A helical minibinder against ribonuclease P protein

The binder covered a stretch of exposed β-sheet, the helices flanking it and an adjoining loop on the protein component of ribonuclease P from Chitinophagaceae. This surface was hydrophobic in the middle and rich in lysine and arginine around the rim. All the structures here were computer models, so every effect on binding is a prediction and none was measured.

Target sequence: MQEAFLLLRQSNTIRQYTYHKKEKLKKRKDIETLFKEGKTFGAYPLRVYYRVEVPEGNGGIELQAGVSVSKKYFKRAVDRNRIKRLLREGYRLQKGGLVLALQTKGVTVHLFIIFTGKELPSFEEVKTKLKTVLQRLEKEICTT

Starting binder, 75 residues: NRKVEELYKAILAAKDSEEDEEKIMEEVEKFSKEERRELLVMLMEYMMYYGDGEVGEVLENVFMELLEEYEEENQ

In silico complex, binder last:
Amino acid sequence: MQEAFLLLRQSNTIRQYTYHKKEKLKKRKDIETLFKEGKTFGAYPLRVYYRVEVPEGNGGIELQAGVSVSKKYFKRAVDRNRIKRLLREGYRLQKGGLVLALQTKGVTVHLFIIFTGKELPSFEEVKTKLKTVLQRLEKEICTT
Amino acid sequence: NRKVEELYKAILAAKDSEEDEEKIMEEVEKFSKEERRELLVMLMEYMMYYGDGEVGEVLENVFMELLEEYEEENQ
Repeated sequence: MQEAFLLLRQSNTIRQYTYHKKEKLKKRKDIETLFKEGKTFGAYPLRVYYRVEVPEGNGGIELQAGVSVSKKYFKRAVDRNRIKRLLREGYRLQKGGLVLALQTKGVTVHLFIIFTGKELPSFEEVKTKLKTVLQRLEKEICTT
Repeated sequence: NRKVEELYKAILAAKDSEEDEEKIMEEVEKFSKEERRELLVMLMEYMMYYGDGEVGEVLENVFMELLEEYEEENQ
């Protein structure tokens, strides 16, 4: 939880303090491109949306991540919140390699991880799949 | 679109309650598909760039509903 807060705040702080109506419009277009042209992949029970960009000037946070749970199979908020906590913890413990790769390449990644599974996962299942997701992103960043 | 921006602001201000979520979803159902997509983009932008890492349940639930609808329509 707190690490995700810090990452989001650092990015928002840096970008908001530059004078940038044009940059806000660019960000919205990039998000629409994300939905239409799909930097996305599946690693069941996770679905991942991501975008890689080269920061301008003294760019902010190198890695931003959000998590969510589909309501399709989990009608109770307590179950969705439990899954989100598992995702955040698994991400926190394993993001180090991806952070290093982003820093080496000088890029920023915006990441959005969605749990689409039908059953409550164990933490080990979440941790294993997040490792796969993060390693795949590392490979994609290093080959570009 | 002013109608989308007004609902977006209402979502940001909403309490984490089923009543607030239901009222907001009723308004979303009145939106065209284009308006729903505009709202989806605004909610994702908020979650990625402006949230302090703890978004309200109403915002997240509306976002997930719109995202799932978008994915079903664009298979």

At the outset, the binder's third helix lay against target Arg28, Ile31 and Phe35 and reached His110 and Phe112 on the sheet. Its fourth helix crossed the sheet, with polar contacts to target Arg47, Tyr49, Ser68, Ser70 and Lys84. Each round made one or more swaps in the template, meaning the best design up to that point, and was judged against it.

1. E65D was predicted to leave binding essentially unchanged. Neither the glutamate nor the shorter aspartate at this position on the binder's fourth helix made a lasting contact with the target, and the charge was conserved. The starting design remained the template.

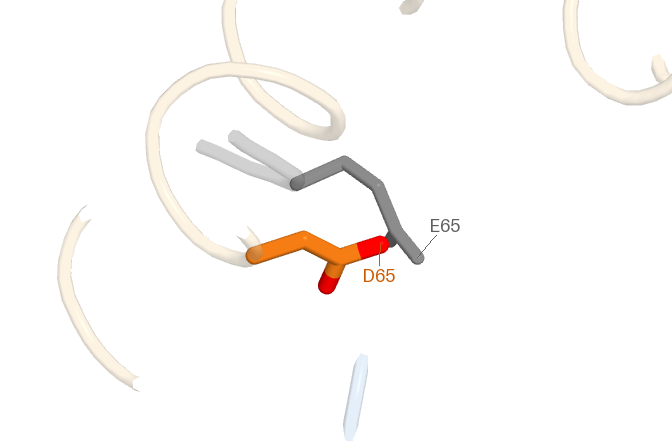
The E65D site, with no target residue near enough to draw; in the close-ups the old side chain is gray, the new one orange and target residues blue. Throughout, dashed lines are the polar contacts of just the one model drawn; a bond that most other predictions lack is treated as absent in the text.

2. E45A+E57N was predicted to strengthen binding, and the pair became part of the template. On the third helix, Ala45 stayed against target Arg28 and Ile31 but gave up the glutamate's salt bridge to Arg28. The binder shifted, and Glu5 on its first helix took over that bridge. On the fourth helix, Glu57 had only grazed target Ala77, whereas Asn57 rested on it and hydrogen-bonded to Arg80. Binder Met48 also gained contact with target Ile31 and a backbone hydrogen bond to Gln64, while binder Tyr49 lost its bond to target Arg51. A smaller residue at 45 may have let the helix settle better, but the two swaps could not be credited separately.

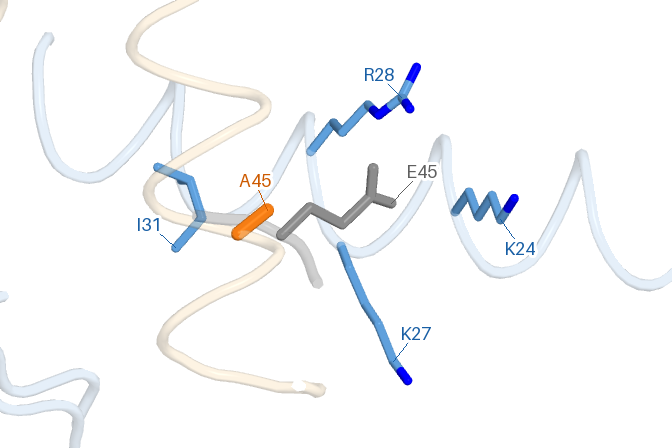
E45A beside target Lys24, Lys27, Arg28 and Ile31.

3. E60Q was predicted to weaken binding sharply. Glu60, on the binder's fourth helix, had formed a salt bridge with target Lys84 and hydrogen bonds to Ser68 and the backbone of Val69. With glutamine there, the binder could no longer be placed reliably. Glutamine is nearly the same size but neutral, which suggested that this site needed the carboxylate itself. The template kept Glu60.

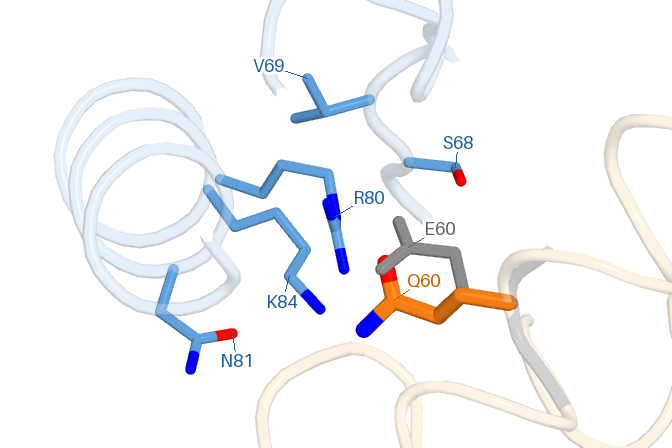
E60Q laid onto the earlier pose, with target Ser68, Val69, Arg80, Asn81 and Lys84.

4. With E5P, binding was predicted to weaken, and the swap was dropped. Proline could not replace the salt bridge from binder Glu5 to target Arg28, and binder Val41 and Met42 lost touch with that arginine too. The hydrogen bond from binder Tyr50 to target Lys27 also disappeared. The missing charge was a likely cause, though proline may also have disturbed the first helix.

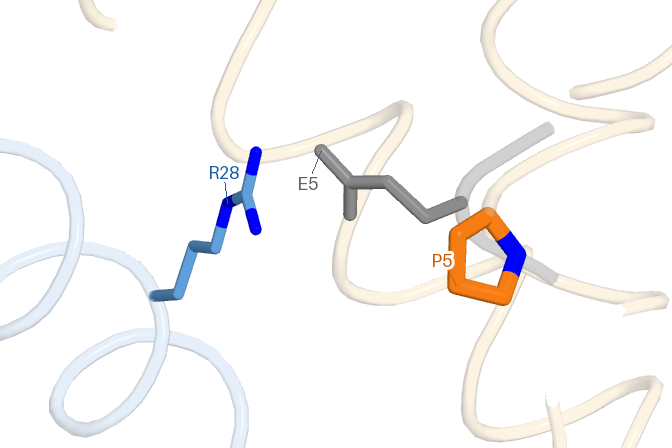
E5P and target Arg28.

5. V41T+N57Y was also predicted to weaken binding. Binder Val41 had nestled among target Arg28, Ile31, Glu32 and Phe35, and Asn57 had bonded to Arg80. The variant had no dependable placement, so its contacts could not be read. Threonine put a hydroxyl into a largely nonpolar contact, and tyrosine put a bulky ring where a small amide had fitted. Either could have been responsible, and neither was kept.

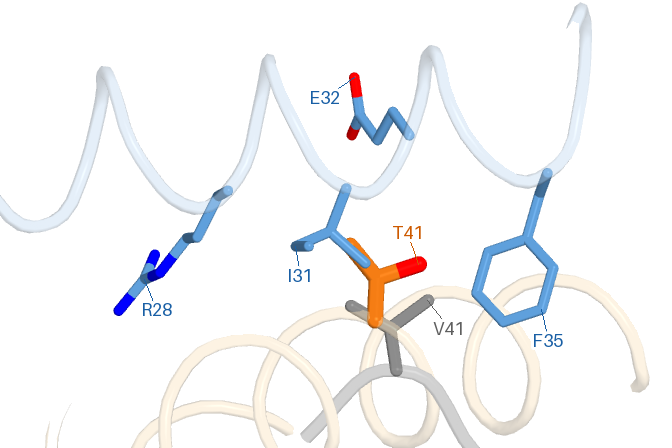
V41T among target Arg28, Ile31, Glu32 and Phe35.

6. M48Y+N61Y made no appreciable difference to predicted binding. Tyr48, on the binder's third helix, retained the methionine's contacts with target Ile31, Gln64 and Phe112, reached Gly66 and His110, and added a hydrogen bond to the Gln64 backbone. Tyr61 leaned on target Lys71 as the asparagine had. There was apparently room for both rings, but the extra contacts brought no net gain, and the template stood.

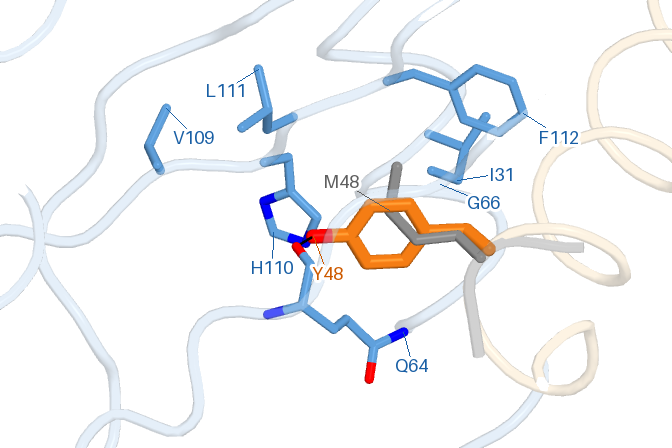
M48Y with target Ile31, Gln64, Gly66, His110 and Phe112 among the surrounding residues.

7. For F63Y+M64V, the prediction was much weaker binding. On the fourth helix, Phe63 had lain against target Phe112, and Met64 against Ser70 and Ile114. The variant found no convincing position on the target and was discarded. Burying a tyrosine hydroxyl can be costly, and valine is shorter than methionine and less suited to a helix, so either swap might have spoiled the fit over the sheet.

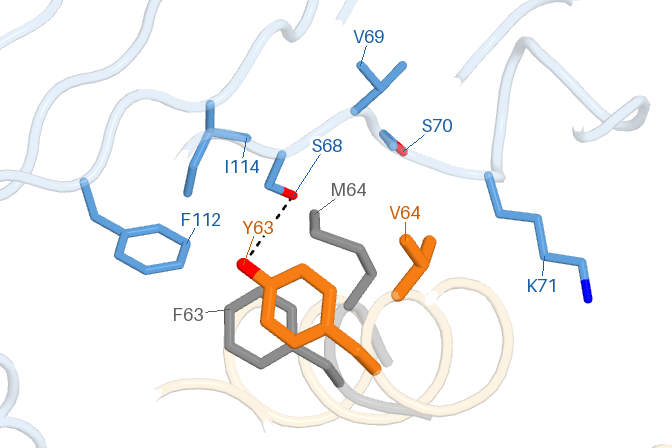
F63Y and M64V near target Ser68, Val69, Ser70, Lys71, Phe112 and Ile114.

8. M48R+E71D was predicted to weaken binding greatly and was set aside. Binder Met48 had covered target Ile31 and Phe112, while Glu71, late in the fourth helix, had made a salt bridge to target Arg47 and a hydrogen bond to target Tyr49. No trustworthy complex emerged. Since tyrosine had been tolerated at 48, arginine's charge was a likelier problem there than its size. Aspartate at 71 may also have been too short to reach its partners.

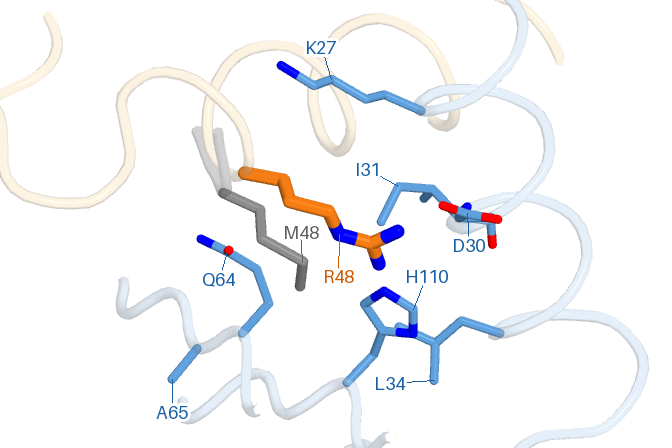
M48R laid onto the earlier pose, with target Lys27, Ile31, Leu34, Gln64 and His110 among its neighbors.

9. Y8F+E71K brought a large predicted weakening of binding, leaving the template as it was. Tyr8, on the binder's first helix, had only brushed target Arg28, whereas Lys71 set a positive charge where the binder had paired with target Arg47. The resulting placement was too uncertain to interpret. Repulsion was the more obvious explanation, although an effect of Phe8 was not excluded.

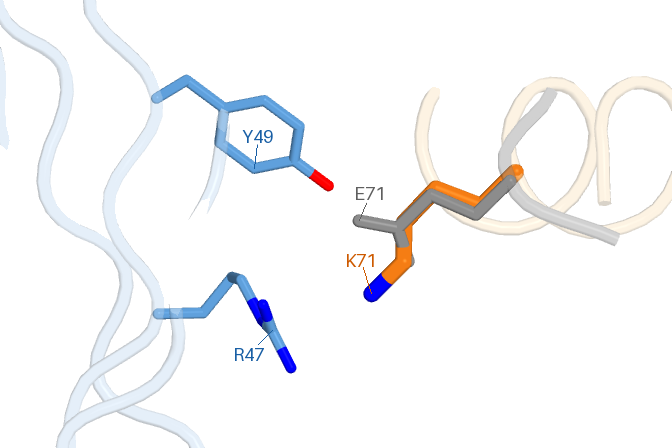
E71K opposite target Arg47 and Tyr49.

10. Binding was predicted to be far weaker with V41N+M47K+E60P, which was not retained. Asparagine replaced the binder's nonpolar contact with target Ile31 and Phe35, and lysine replaced a methionine lying on target Ser68 and Phe112. Proline removed the carboxylate facing target Lys84 and risked kinking the fourth helix. The variant had no reliable docked position, and the loss of Glu60 alone might have sufficed, given round 3.

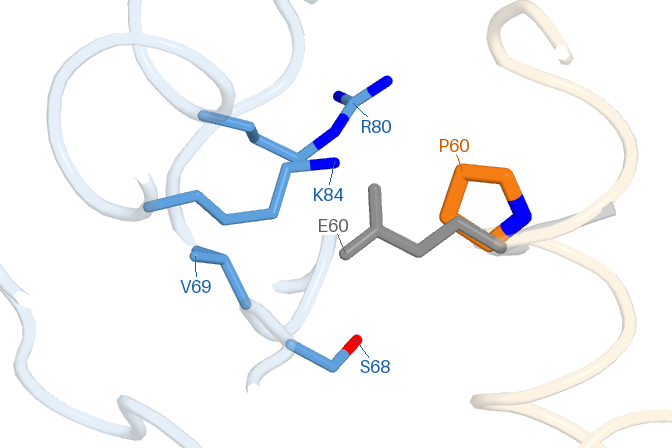
E60P laid onto the earlier pose, near target Ser68, Val69, Arg80 and Lys84.

11. V41Y+E60T+Y70W was likewise predicted to weaken binding severely. Binder Tyr70 had rested on target Phe35 and hydrogen-bonded to its backbone, a bond that tryptophan might not reproduce. Tyrosine at 41 may have crowded the same target helix, and threonine at 60 lacked the charge to pair with target Lys84. With no credible pose to inspect, these effects could not be separated, and the template was unchanged.

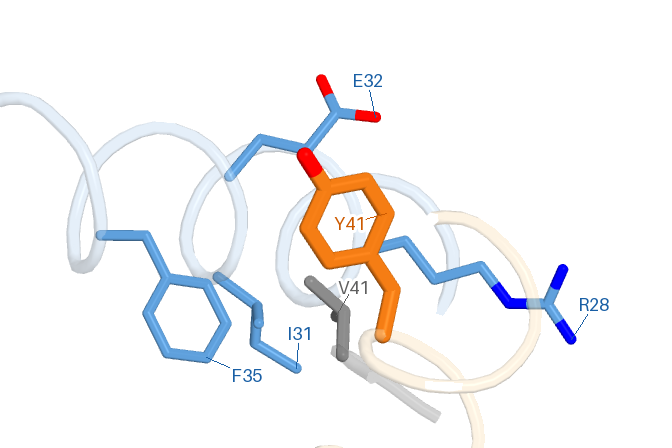
V41Y beside target Arg28, Ile31, Glu32 and Phe35.

12. R37F was predicted to strengthen binding substantially, and it entered the template. Arg37, on the binder's third helix, had merely skimmed target Glu32, Phe35 and Lys36. Phenylalanine sat firmly against the same residues, with no other contacts gained or lost. The ring probably extended the hydrophobic cover over Phe35 and the aliphatic stems of its neighbors. Removing a positive charge near Lys36 may have helped as well.

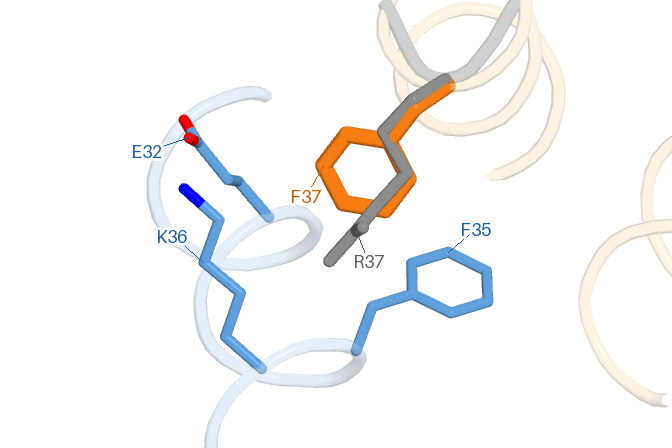
R37F with target Glu32, Phe35 and Lys36.

13. V55E+N57T+N61D left predicted binding about where it was. Glu55, in the loop before the binder's fourth helix, turned a glancing contact with target Lys84 into a salt bridge, and Asp61 formed another with target Lys71. However, Thr57 lost the hydrogen bond to target Arg80, and binder Glu60 lost its bond to the target's Val69 backbone. Gains and losses may have canceled, and the swaps were not carried forward.

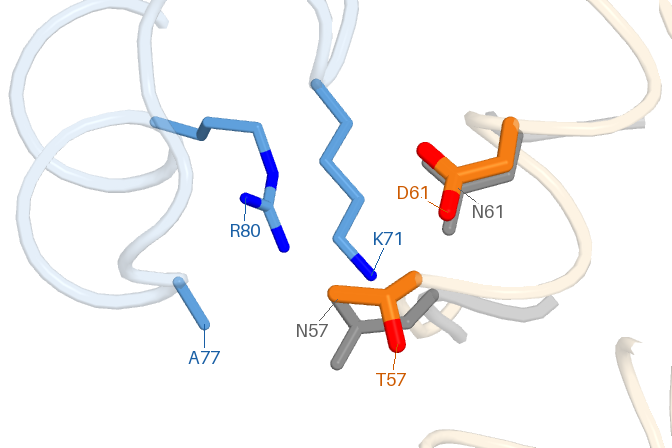
N57T and N61D near target Lys71, Ala77 and Arg80.

14. M42D+N61Y+E71W was predicted to weaken binding markedly and was rejected. Binder Trp71 lay against target Phe35 and Tyr49 but lacked the glutamate's salt bridge to Arg47 and hydrogen bond to Tyr49. The binder shifted, and its Asp42 and Glu38 paired with target Arg28 in place of Glu5, while Phe37 drew away from target Glu32. Tyr61 still touched target Lys71 and had been tolerated in round 6, so suspicion fell mainly on the other two swaps.

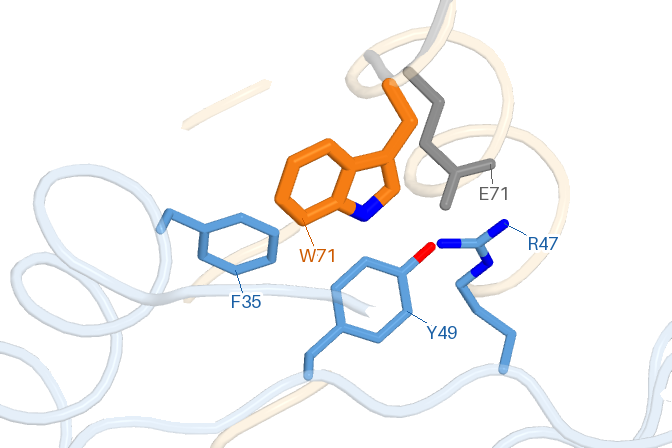
E71W with target Phe35, Arg47 and Tyr49.

15. With Y50F+D52Q, predicted binding held roughly steady, and so did the template. Binder Phe50 exchanged the tyrosine's hydrogen bond to target Lys27 for nonpolar contact with Lys24 and Lys27. In the following loop, Asp52 had been only marginally in contact with target Arg88, and Gln52 had no regular partner. Neither the hydroxyl nor this acid appeared essential.

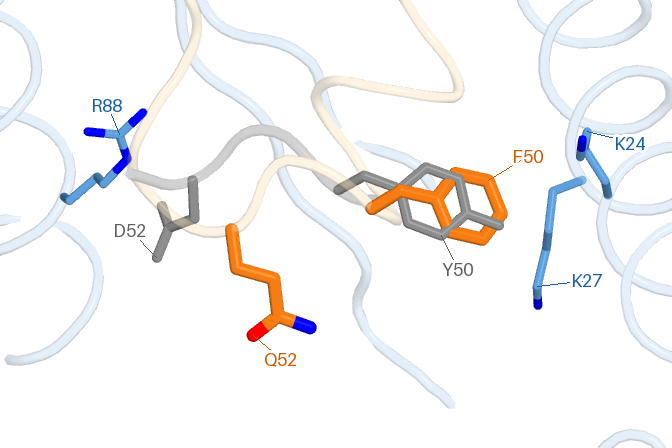
Y50F and D52Q near target Lys24, Lys27 and Arg88.

16. E5Q was predicted to weaken binding, so Glu5 stayed. Binder Gln5 made only a faint contact with target Arg28, where the glutamate had formed a salt bridge. Glutamine suits a helix well, so this result, together with the proline in round 4, pointed to the negative charge as what mattered at this position.

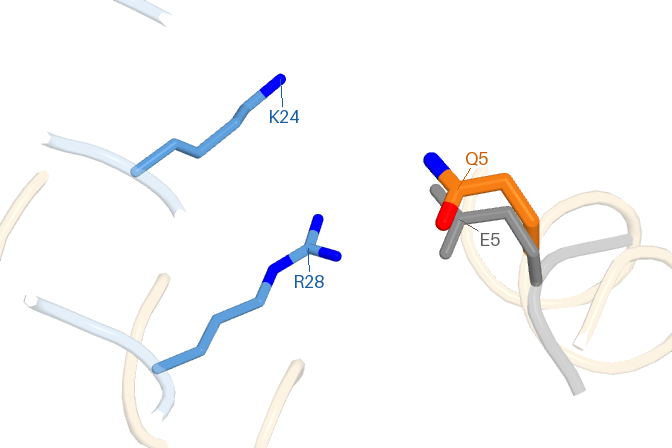
E5Q near target Lys24 and Arg28.

17. K9Q+Y49F+V55E was predicted to strengthen binding and became the template. Binder Phe49 kept the tyrosine's contacts with target Lys27, Ile31 and Gln64, and lay against His110 instead of hydrogen-bonding to it. Position 9 had no persistent target contact before or after, and Glu55 only grazed target Lys84, without the bridge seen in round 13. Elsewhere, binder Glu68 gained a hydrogen bond to target Ser70, while Tyr50 lost its bond to Lys27. The contacts did not clearly explain the gain. A more negative binder might suit this basic surface, but none of the swaps was tested alone.

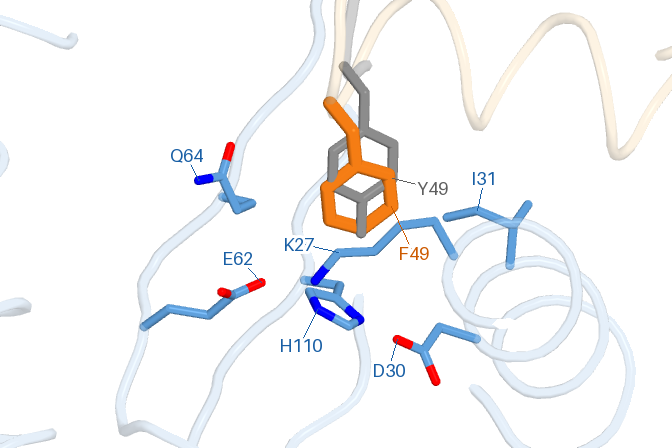
Y49F among target Lys27, Asp30, Ile31, Glu62, Gln64 and His110.

The design from round 17 was the best of the run. It carried K9Q+R37F+E45A+Y49F+V55E+E57N, had a confidently modeled interface, and was predicted to bind far more strongly than the starting design.

Final binder: NRKVEELYQAILAAKDSEEDEEKIMEEVEKFSKEERFELLVMLMAYMMFYGDGEEGNVLENVFMELLEEYEEENQ

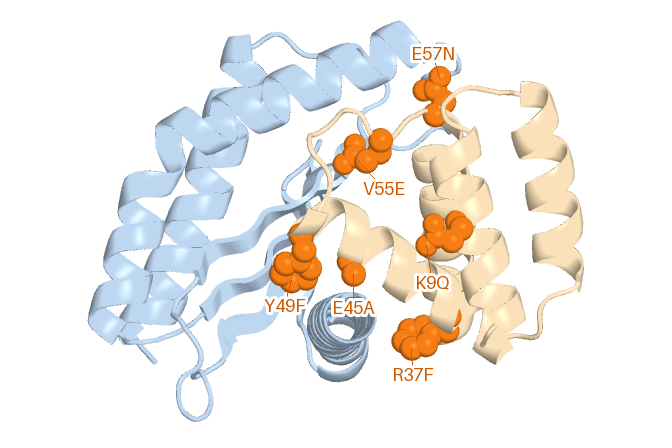
The final complex, with the target pale blue, the binder pale orange and the side chains that differ from the start as orange spheres.

Overall, the predictions favored a hydrophobic center over target Ile31, Phe35 and Phe112, supplied by binder Val41, Met44, Met47, Met48, Phe49, Phe63 and Leu67 and extended by an aromatic ring at 37, the clearest single gain. Around it they favored glutamates facing the target's basic residues: Glu60 for Lys84, Glu5 for Arg28 and, on evidence from combined swaps only, Glu71 for Arg47. Alanine at 45 with asparagine at 57 was favored as a pair, while binder positions 50, 52, 61 and 65 looked permissive. The changes to avoid were neutralizing Glu60 or Glu5 and, less certainly, replacing Glu71 or Val41, altering Phe63 and Met64 together, or putting positive charge into the hydrophobic center. Extra contacts or salt bridges did not by themselves ensure stronger predicted binding.